# Substitutions in a minibinder for a Lachnospiraceae sigma factor

The target is a sigma-70 family RNA polymerase sigma factor from Lachnospiraceae.

Target sequence: MDFDLLLVQKMKRGDENAFDVFVRKHYEEILKYCSFHCLDVSYAEDLTQETFLHFFEKLSNYRYMGKTKNYLYTIAGNLCRDYYKKAKESLLEEQSREFQNALQQSKTDDILNKITIEAALNHLPEELREVIVLYYFQELKLVEISEILQISLPLVKYRIKQAKIRLEKLLKE

Starting binder sequence: MPLSKKERELLDQIKMLEYLIKIFGRWLERALAEMASSSNEADKRRLRARAKRFRKALRTLEKRLEDAKKEFADERRRRRRR

Co-folded model of the target and the binder:
Amino acid sequence: MDFDLLLVQKMKRGDENAFDVFVRKHYEEILKYCSFHCLDVSYAEDLTQETFLHFFEKLSNYRYMGKTKNYLYTIAGNLCRDYYKKAKESLLEEQSREFQNALQQSKTDDILNKITIEAALNHLPEELREVIVLYYFQELKLVEISEILQISLPLVKYRIKQAKIRLEKLLKE
Amino acid sequence: MPLSKKERELLDQIKMLEYLIKIFGRWLERALAEMASSSNEADKRRLRARAKRFRKALRTLEKRLEDAKKEFADERRRRRRR
């Protein structure tokens, strides 16, 4: 059943209920995705809203080509990459301070038990983090990840393997 | 006079744009309210940028709406002169 196709068609005709249903259907999933790419939850909400803003701005030209959620993930991924790049350049001191505060708070006998999965993900190269979040936390199929990230299926598999190796090392330490 | 396919498509676009302006307007209002209630300067800076982005999006949508309404009226006039 292609429920998103019906929603997109209705939204293009100005059906107010279809917009509300579409946002309710996809919002939490996109927010969860964005939250794995941000140290600050407030920015995850910004990126989520920006994702829907981008989608709606282009709605009249949008051609349904399968699952609309995959297009939403493509938009969100691009925005998260831009955010991470800017954060690395301009707000690196803030992220370092937040990380050091977390280390201070967890500098007890349990420091390794207090390293969160989110902190470990943020230490991964961007390319590896993108595939592992889509695969494990958003539970997307490999073919969908290949489409979303515009990379070959073998490369998706390779990056998932590399992400698992690095993540295991970070979490054990 | 009944609406042509072109005129119906334009009317649909007008309805879509009108609702998008409502949505982004509500999101702008929420950002401004959150900024007004925040005591964190980093949060205020972030929310100010979000509000600026929404204002830009609203200006673009309003321009597109104005253009769509003009095109609809022009098409109606063109068909009546026939």

All structures and binding effects here are model predictions, not experimental findings.

## Tyr19 to Asp and Asp43 to Glu

Should I expect binder Tyr19 to Asp and Asp43 to Glu to boost binding?

No, a steep decline is predicted, and the starting sequence remains the working design. Tyr19, in the binder's first helix, rests against target Glu16 and Phe19 and hydrogen-bonds to target Asp20. Asp43, in the second helix, lies near target Asp40. The candidate has no reliable bound structure. Adding negative charge beside Glu16 and Asp20 may cause repulsion, though either substitution could contribute.

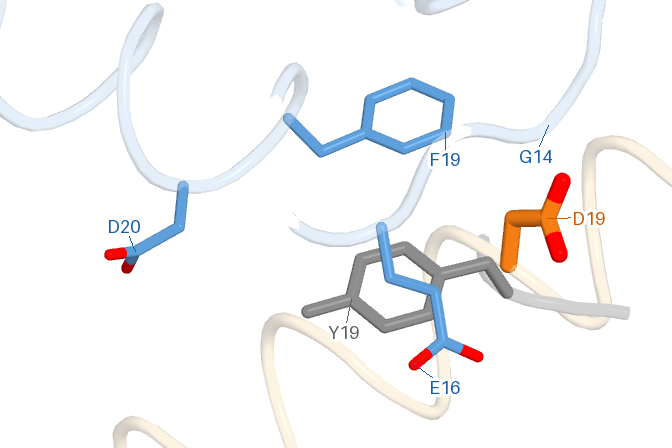
Binder Tyr19 to Asp near target Glu16, Phe19 and Asp20, with the old side chain gray, the new one orange and target residues blue. Each close-up shows one of several predicted models, with close polar atoms joined by dashes; some don't hold up in repeat predictions, and the text doesn't count them.

## Tyr19 to Asn

Gain, loss or no change from binder Tyr19 to Asn?

A predicted gain, and Asn19 enters the working design. It still lies against target Glu16 and Phe19 but trades the hydrogen bond to Asp20 for one to the backbone of Gly14, in a target loop. Binder Arg26 now forms a salt bridge with Asp20. A small, neutral amide seems to suit this acidic neighborhood.

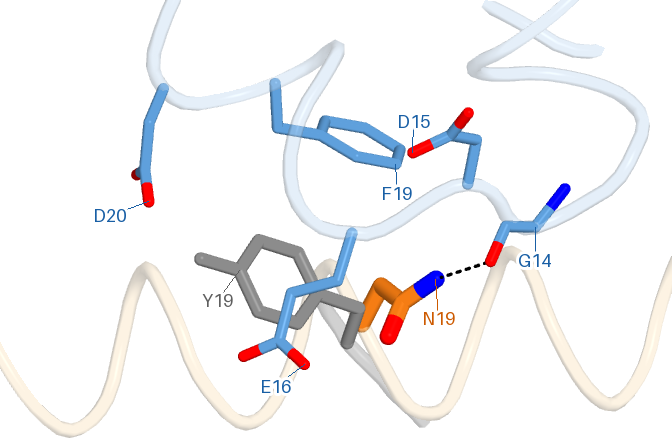
Binder Tyr19 to Asn near target Gly14, Glu16, Phe19 and Asp20.

## Arg46 to Ser and Arg50 to Tyr

Imagine the working design with Arg46 to Ser and Arg50 to Tyr. How would its affinity compare?

Predicted affinity is much lower, so both arginines stay. On the second helix, Arg46 leans on target Tyr43, while Arg50 pairs with target Asp46 and hydrogen-bonds to Gln49. Without them, the model cannot place the binder with confidence. Losing positive charge opposite an acidic target helix is a plausible cause.

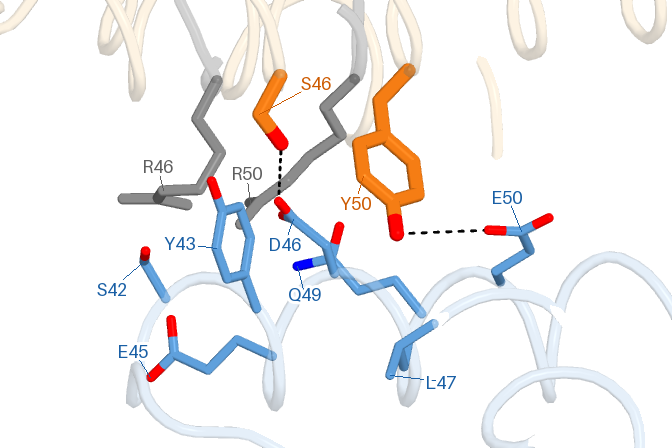
Binder Arg46 to Ser and Arg50 to Tyr near target Tyr43, Asp46 and Gln49.

## Phe54 to Tyr

Should I expect binder Phe54 to Tyr to strengthen binding?

No, expect a large decline, so Phe54 is retained. Its ring, on the second helix, sits against target Gln49 and Leu53. Tyrosine hydrogen-bonds to Gln49 but gives up that packing, and binder Arg53 loses its packing against target Glu50. The new bond apparently cannot repay the lost nonpolar contact.

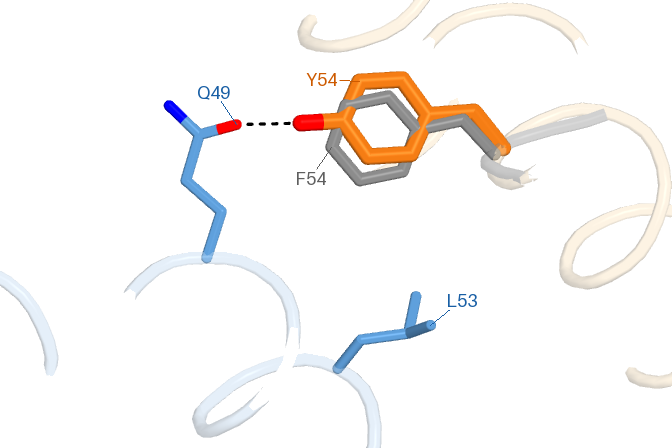
Binder Phe54 to Tyr near target Gln49 and Leu53.

## Arg26 to Lys and Arg64 to Lys

Gain, loss or no change from binder Arg26 to Lys and Arg64 to Lys?

Essentially no change is predicted, and the working design keeps its arginines. Lys26, in the first helix, drops the salt bridge to target Asp20. Lys64, in the second, only grazes target Glu57, whose backbone the arginine hydrogen-bonds to. Both contacts therefore look dispensable, at least while the positive charges remain.

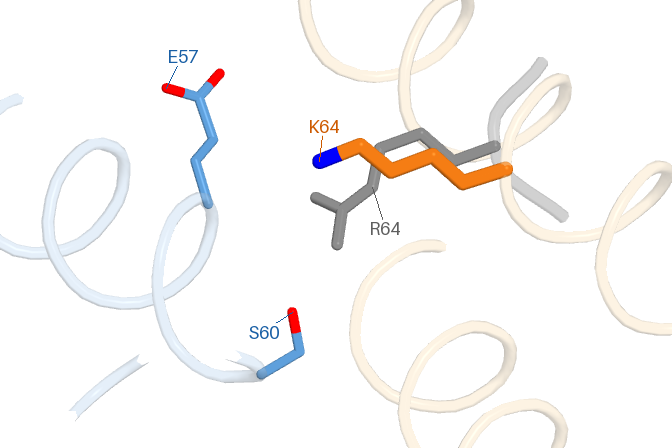
Binder Arg64 to Lys near target Glu57 and Ser60.

## Phe54 to Trp

Suppose the binder differs from the working design only by Phe54 to Trp. How would its affinity compare?

Predicted affinity is lower, and phenylalanine stays. Tryptophan touches the same target residues, Gln49 and Leu53, so the contacts do not explain the drop. Given the tyrosine result, this site may prefer a compact, wholly nonpolar ring.

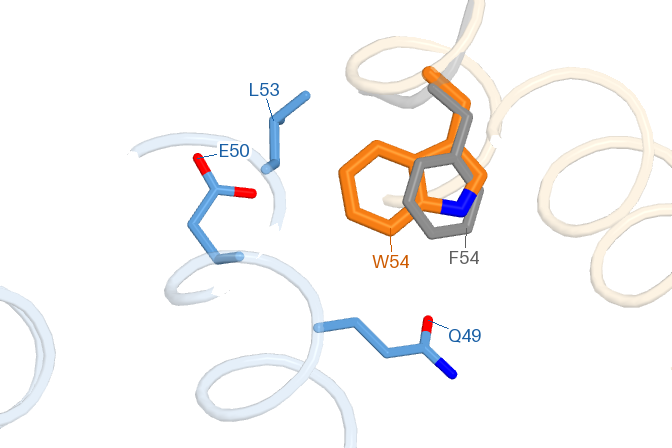
Binder Phe54 to Trp near target Gln49, Glu50 and Leu53.

## Asp12 to Asn and Asp43 to Glu

Should I expect binder Asp12 to Asn and Asp43 to Glu to improve binding?

No, expect a decline, and neither is kept. Position 12, in the first helix, touches target Arg13 before and after, while position 43 has no lasting target contact in either form. Removing a negative charge near Arg13 could matter, but the contacts reveal no cause.

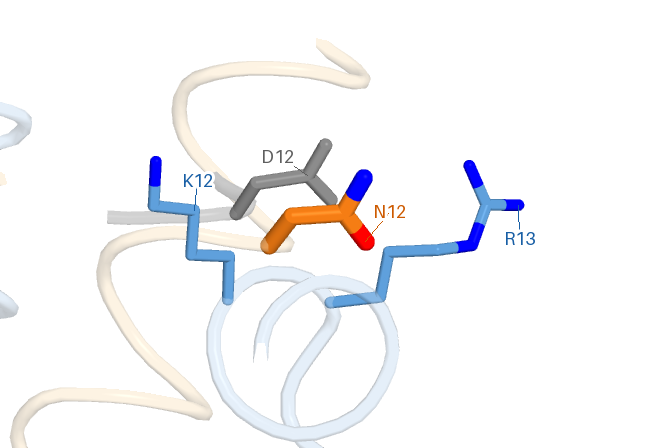
Binder Asp12 to Asn near target Lys12 and Arg13.

## Ala42 to Lys and Glu71 to Arg

Gain, loss or no change from binder Ala42 to Lys and Glu71 to Arg?

A predicted gain, and both second-helix substitutions join the working design. Ala42 has no stable target contact, whereas the longer lysine reaches Asp40, in a target loop, to form a salt bridge. Position 71 stays off the interface. The bridge and the greater positive charge may both help, but their shares are unknown.

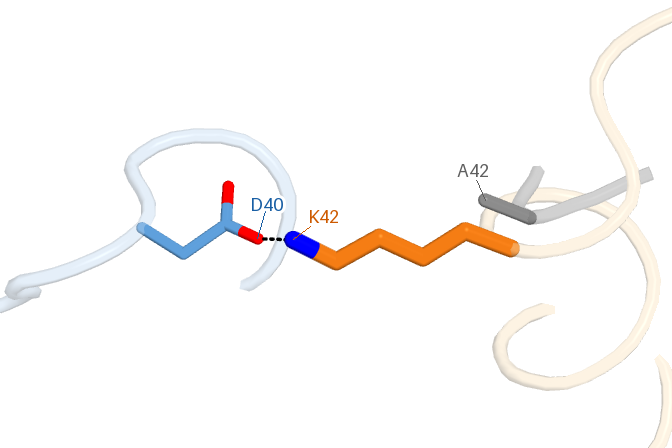
Binder Ala42 to Lys near target Asp40.

## Arg53 to Gln and Arg64 to Lys

Picture the working design with Arg53 to Gln and Arg64 to Lys. How would its affinity compare?

Predicted affinity is far lower, and the candidate is set aside. Arg53, on the second helix, lies along target Glu50 and Leu53 and forms salt bridges with Glu50 and Glu57. Arg64 hydrogen-bonds to target Ser60 and the Glu57 backbone. After substitution, no dependable complex emerges. Since Lys64 is tolerated in an earlier candidate, suspicion falls on neutralizing position 53.

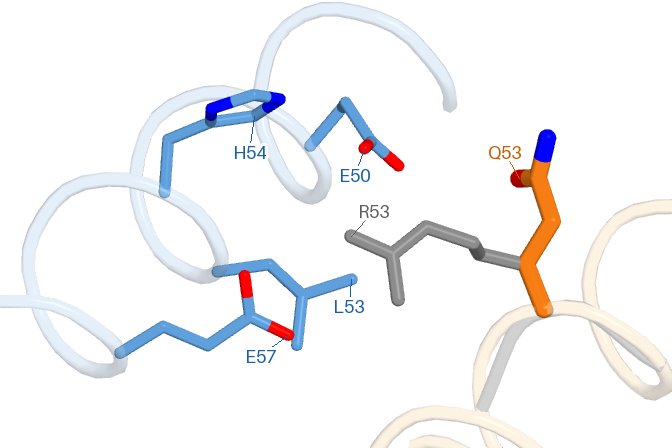
Binder Arg53 to Gln, overlaid on the earlier design's pose, near target Glu50, Leu53 and Glu57.

## Lys22 to Gln and Arg46 to Ser

Should I expect binder Lys22 to Gln and Arg46 to Ser to boost binding?

No, a sharp decline is likely, so the working design stands. Lys22, in the first helix, pairs with target Glu16. Arg46 stretches across target Ser42, Tyr43 and Asp46, hydrogen-bonding to the Ser42 backbone and pairing with Asp46. The candidate's binding position is unresolved. Both candidates carrying Ser46 behave this way, which suggests Arg46 matters, although each also removes another positive charge.

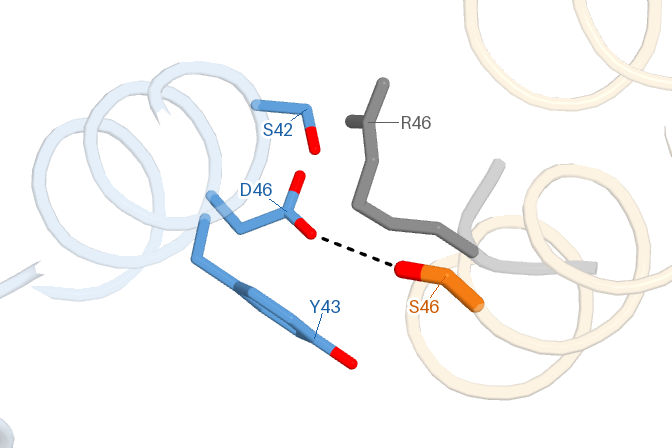
Binder Arg46 to Ser near target Ser42, Tyr43 and Asp46.

## Asp12 to Glu and Phe24 to Met

Gain, loss or no change from binder Asp12 to Glu and Phe24 to Met?

A large predicted loss, and neither carries forward. Glu12 preserves the charge and the contact with target Arg13. Phe24, in the first helix, covers target Leu53 and Phe56, but methionine reaches only Leu53. Losing the contact between aromatic rings is the likelier cause, though it is not tested alone.

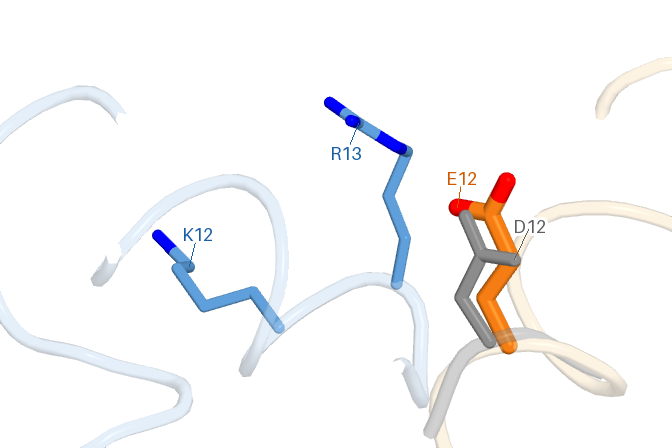
Binder Asp12 to Glu near target Lys12 and Arg13.

## Asn19 to Tyr and Ala57 to Val

Imagine the working design with Asn19 to Tyr and Ala57 to Val. How would its affinity compare?

Predicted affinity is much lower, so Asn19 and Ala57 remain. Tyrosine regains the hydrogen bond to target Asp20 and loses the one to Gly14, reversing an earlier gain. On the second helix, Ala57 only brushes target Leu53 and Glu57, while valine presses against Leu53. Binder Arg53 loses its contacts with both, and binder Arg46 no longer lies against target Asp46. The branched valine may be crowding the interface.

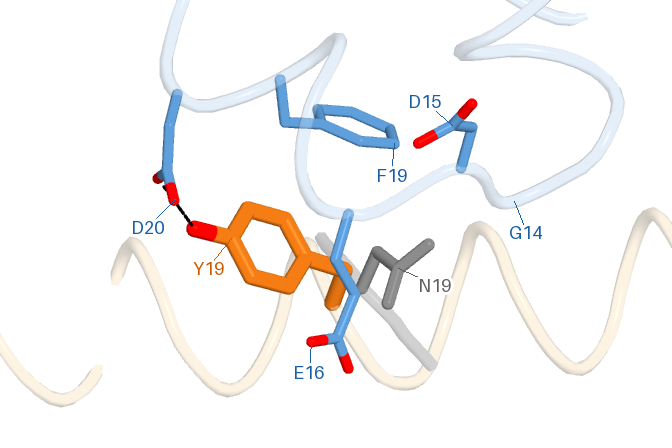
Binder Asn19 to Tyr near target Gly14, Glu16, Phe19 and Asp20.

## Leu20 to Ile and Glu34 to Arg

Should I expect binder Leu20 to Ile and Glu34 to Arg to strengthen binding?

Yes, a boost is predicted, and both first-helix substitutions enter the working design. Isoleucine nestles against target Phe19 and Phe56, as leucine does. Glu34 has no persistent target contact, while arginine forms a salt bridge with target Glu45. The charge reversal is the more visible explanation, but a better isoleucine fit could also contribute.

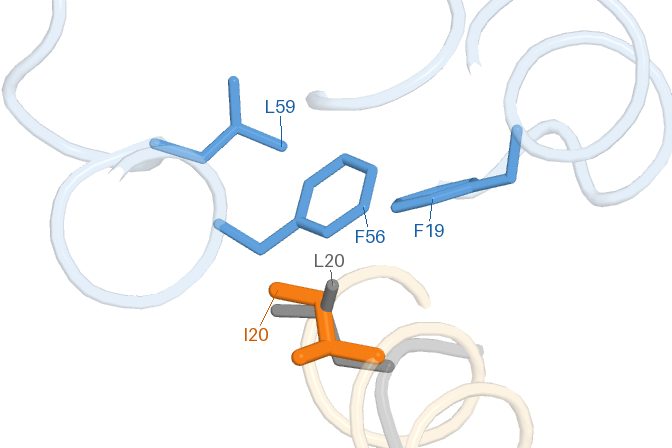
Binder Leu20 to Ile near target Phe19, Phe56 and Leu59.

## Arg53 to Tyr and Ala57 to Leu

Gain, loss or no change from binder Arg53 to Tyr and Ala57 to Leu?

A heavy predicted loss, leaving the working design unchanged. Tyrosine still touches target Glu50 but cannot form arginine's salt bridge. Leucine, like alanine, contacts target Leu53, yet binder Phe54 loses that contact and Arg64 loses its bond to the target Glu57 backbone. A new bridge from binder Arg30 to target Glu45 does not compensate. Lost charge and added bulk may both be responsible.

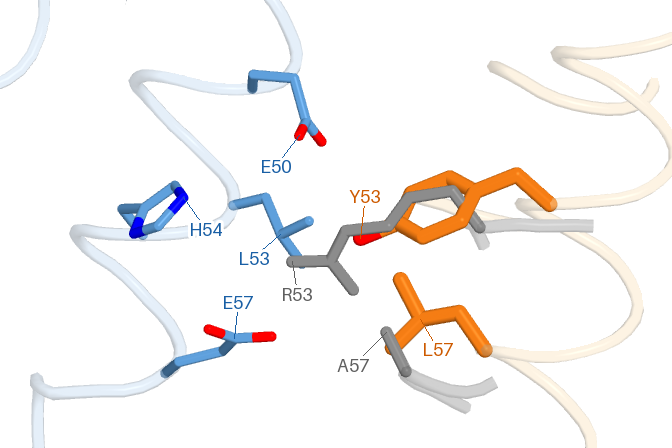
Binder Arg53 to Tyr and Ala57 to Leu near target Glu50, Leu53 and Glu57.

## Asp12 to Asn and Ile23 to Met

Suppose the working design receives Asp12 to Asn and Ile23 to Met. How would its affinity compare?

Predicted affinity is comparable, and neither is adopted. Asn12 still touches target Arg13. Position 23, in the first helix, switches from target Phe19 to Phe56, and binder Lys22 gains packing against target Glu16. One nonpolar contact seems to replace another, although opposing effects could be canceling.

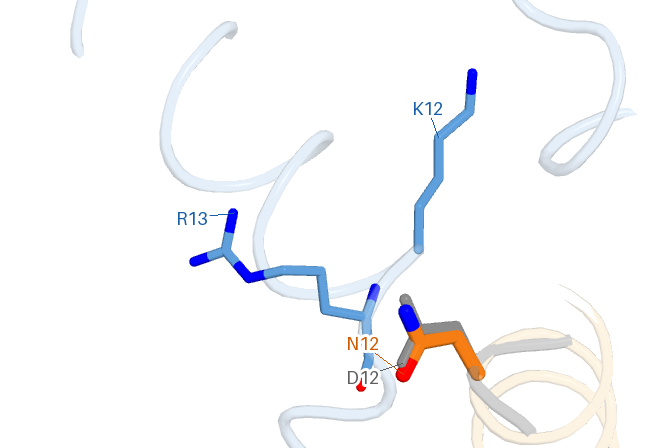
Binder Asp12 to Asn near target Lys12 and Arg13.

## What this target wants from a binder

The best design carries Tyr19 to Asn, Leu20 to Ile, Glu34 to Arg, Ala42 to Lys and Glu71 to Arg. Its interface is modelled with confidence, and it is predicted to bind far better than the start.

Final binder sequence: MPLSKKERELLDQIKMLENIIKIFGRWLERALARMASSSNEKDKRRLRARAKRFRKALRTLEKRLEDAKKRFADERRRRRRR

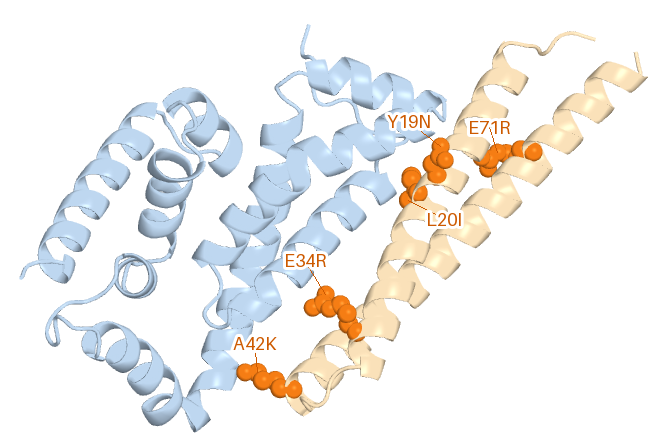
The final complex, with the target pale blue, the binder pale orange and side chains that differ from the start as orange spheres.

The predictions favor a nonpolar core. Binder Ile20, Ile23, Phe24, Trp27 and Phe54 together cover target Phe19, Phe52, Leu53 and Phe56, with binder Met16 against target Leu59. Phenylalanine is preferred at 54 and probably at 24, and a small, neutral asparagine at 19.

Around that core, they favor positive side chains facing the target's acids. Binder Arg46 and Arg50 meet target Asp46, Arg53 meets Glu50, Lys22 meets Glu16, Arg34 meets Glu45, and Lys42 meets Asp40. Lysine appears acceptable at binder positions 26 and 64.

The models disfavor tyrosine or tryptophan at binder position 54. On evidence from paired substitutions, they also argue against an acid at 19, anything bulkier than alanine at 57, and loss of positive charge at 22, 46, 50 or 53.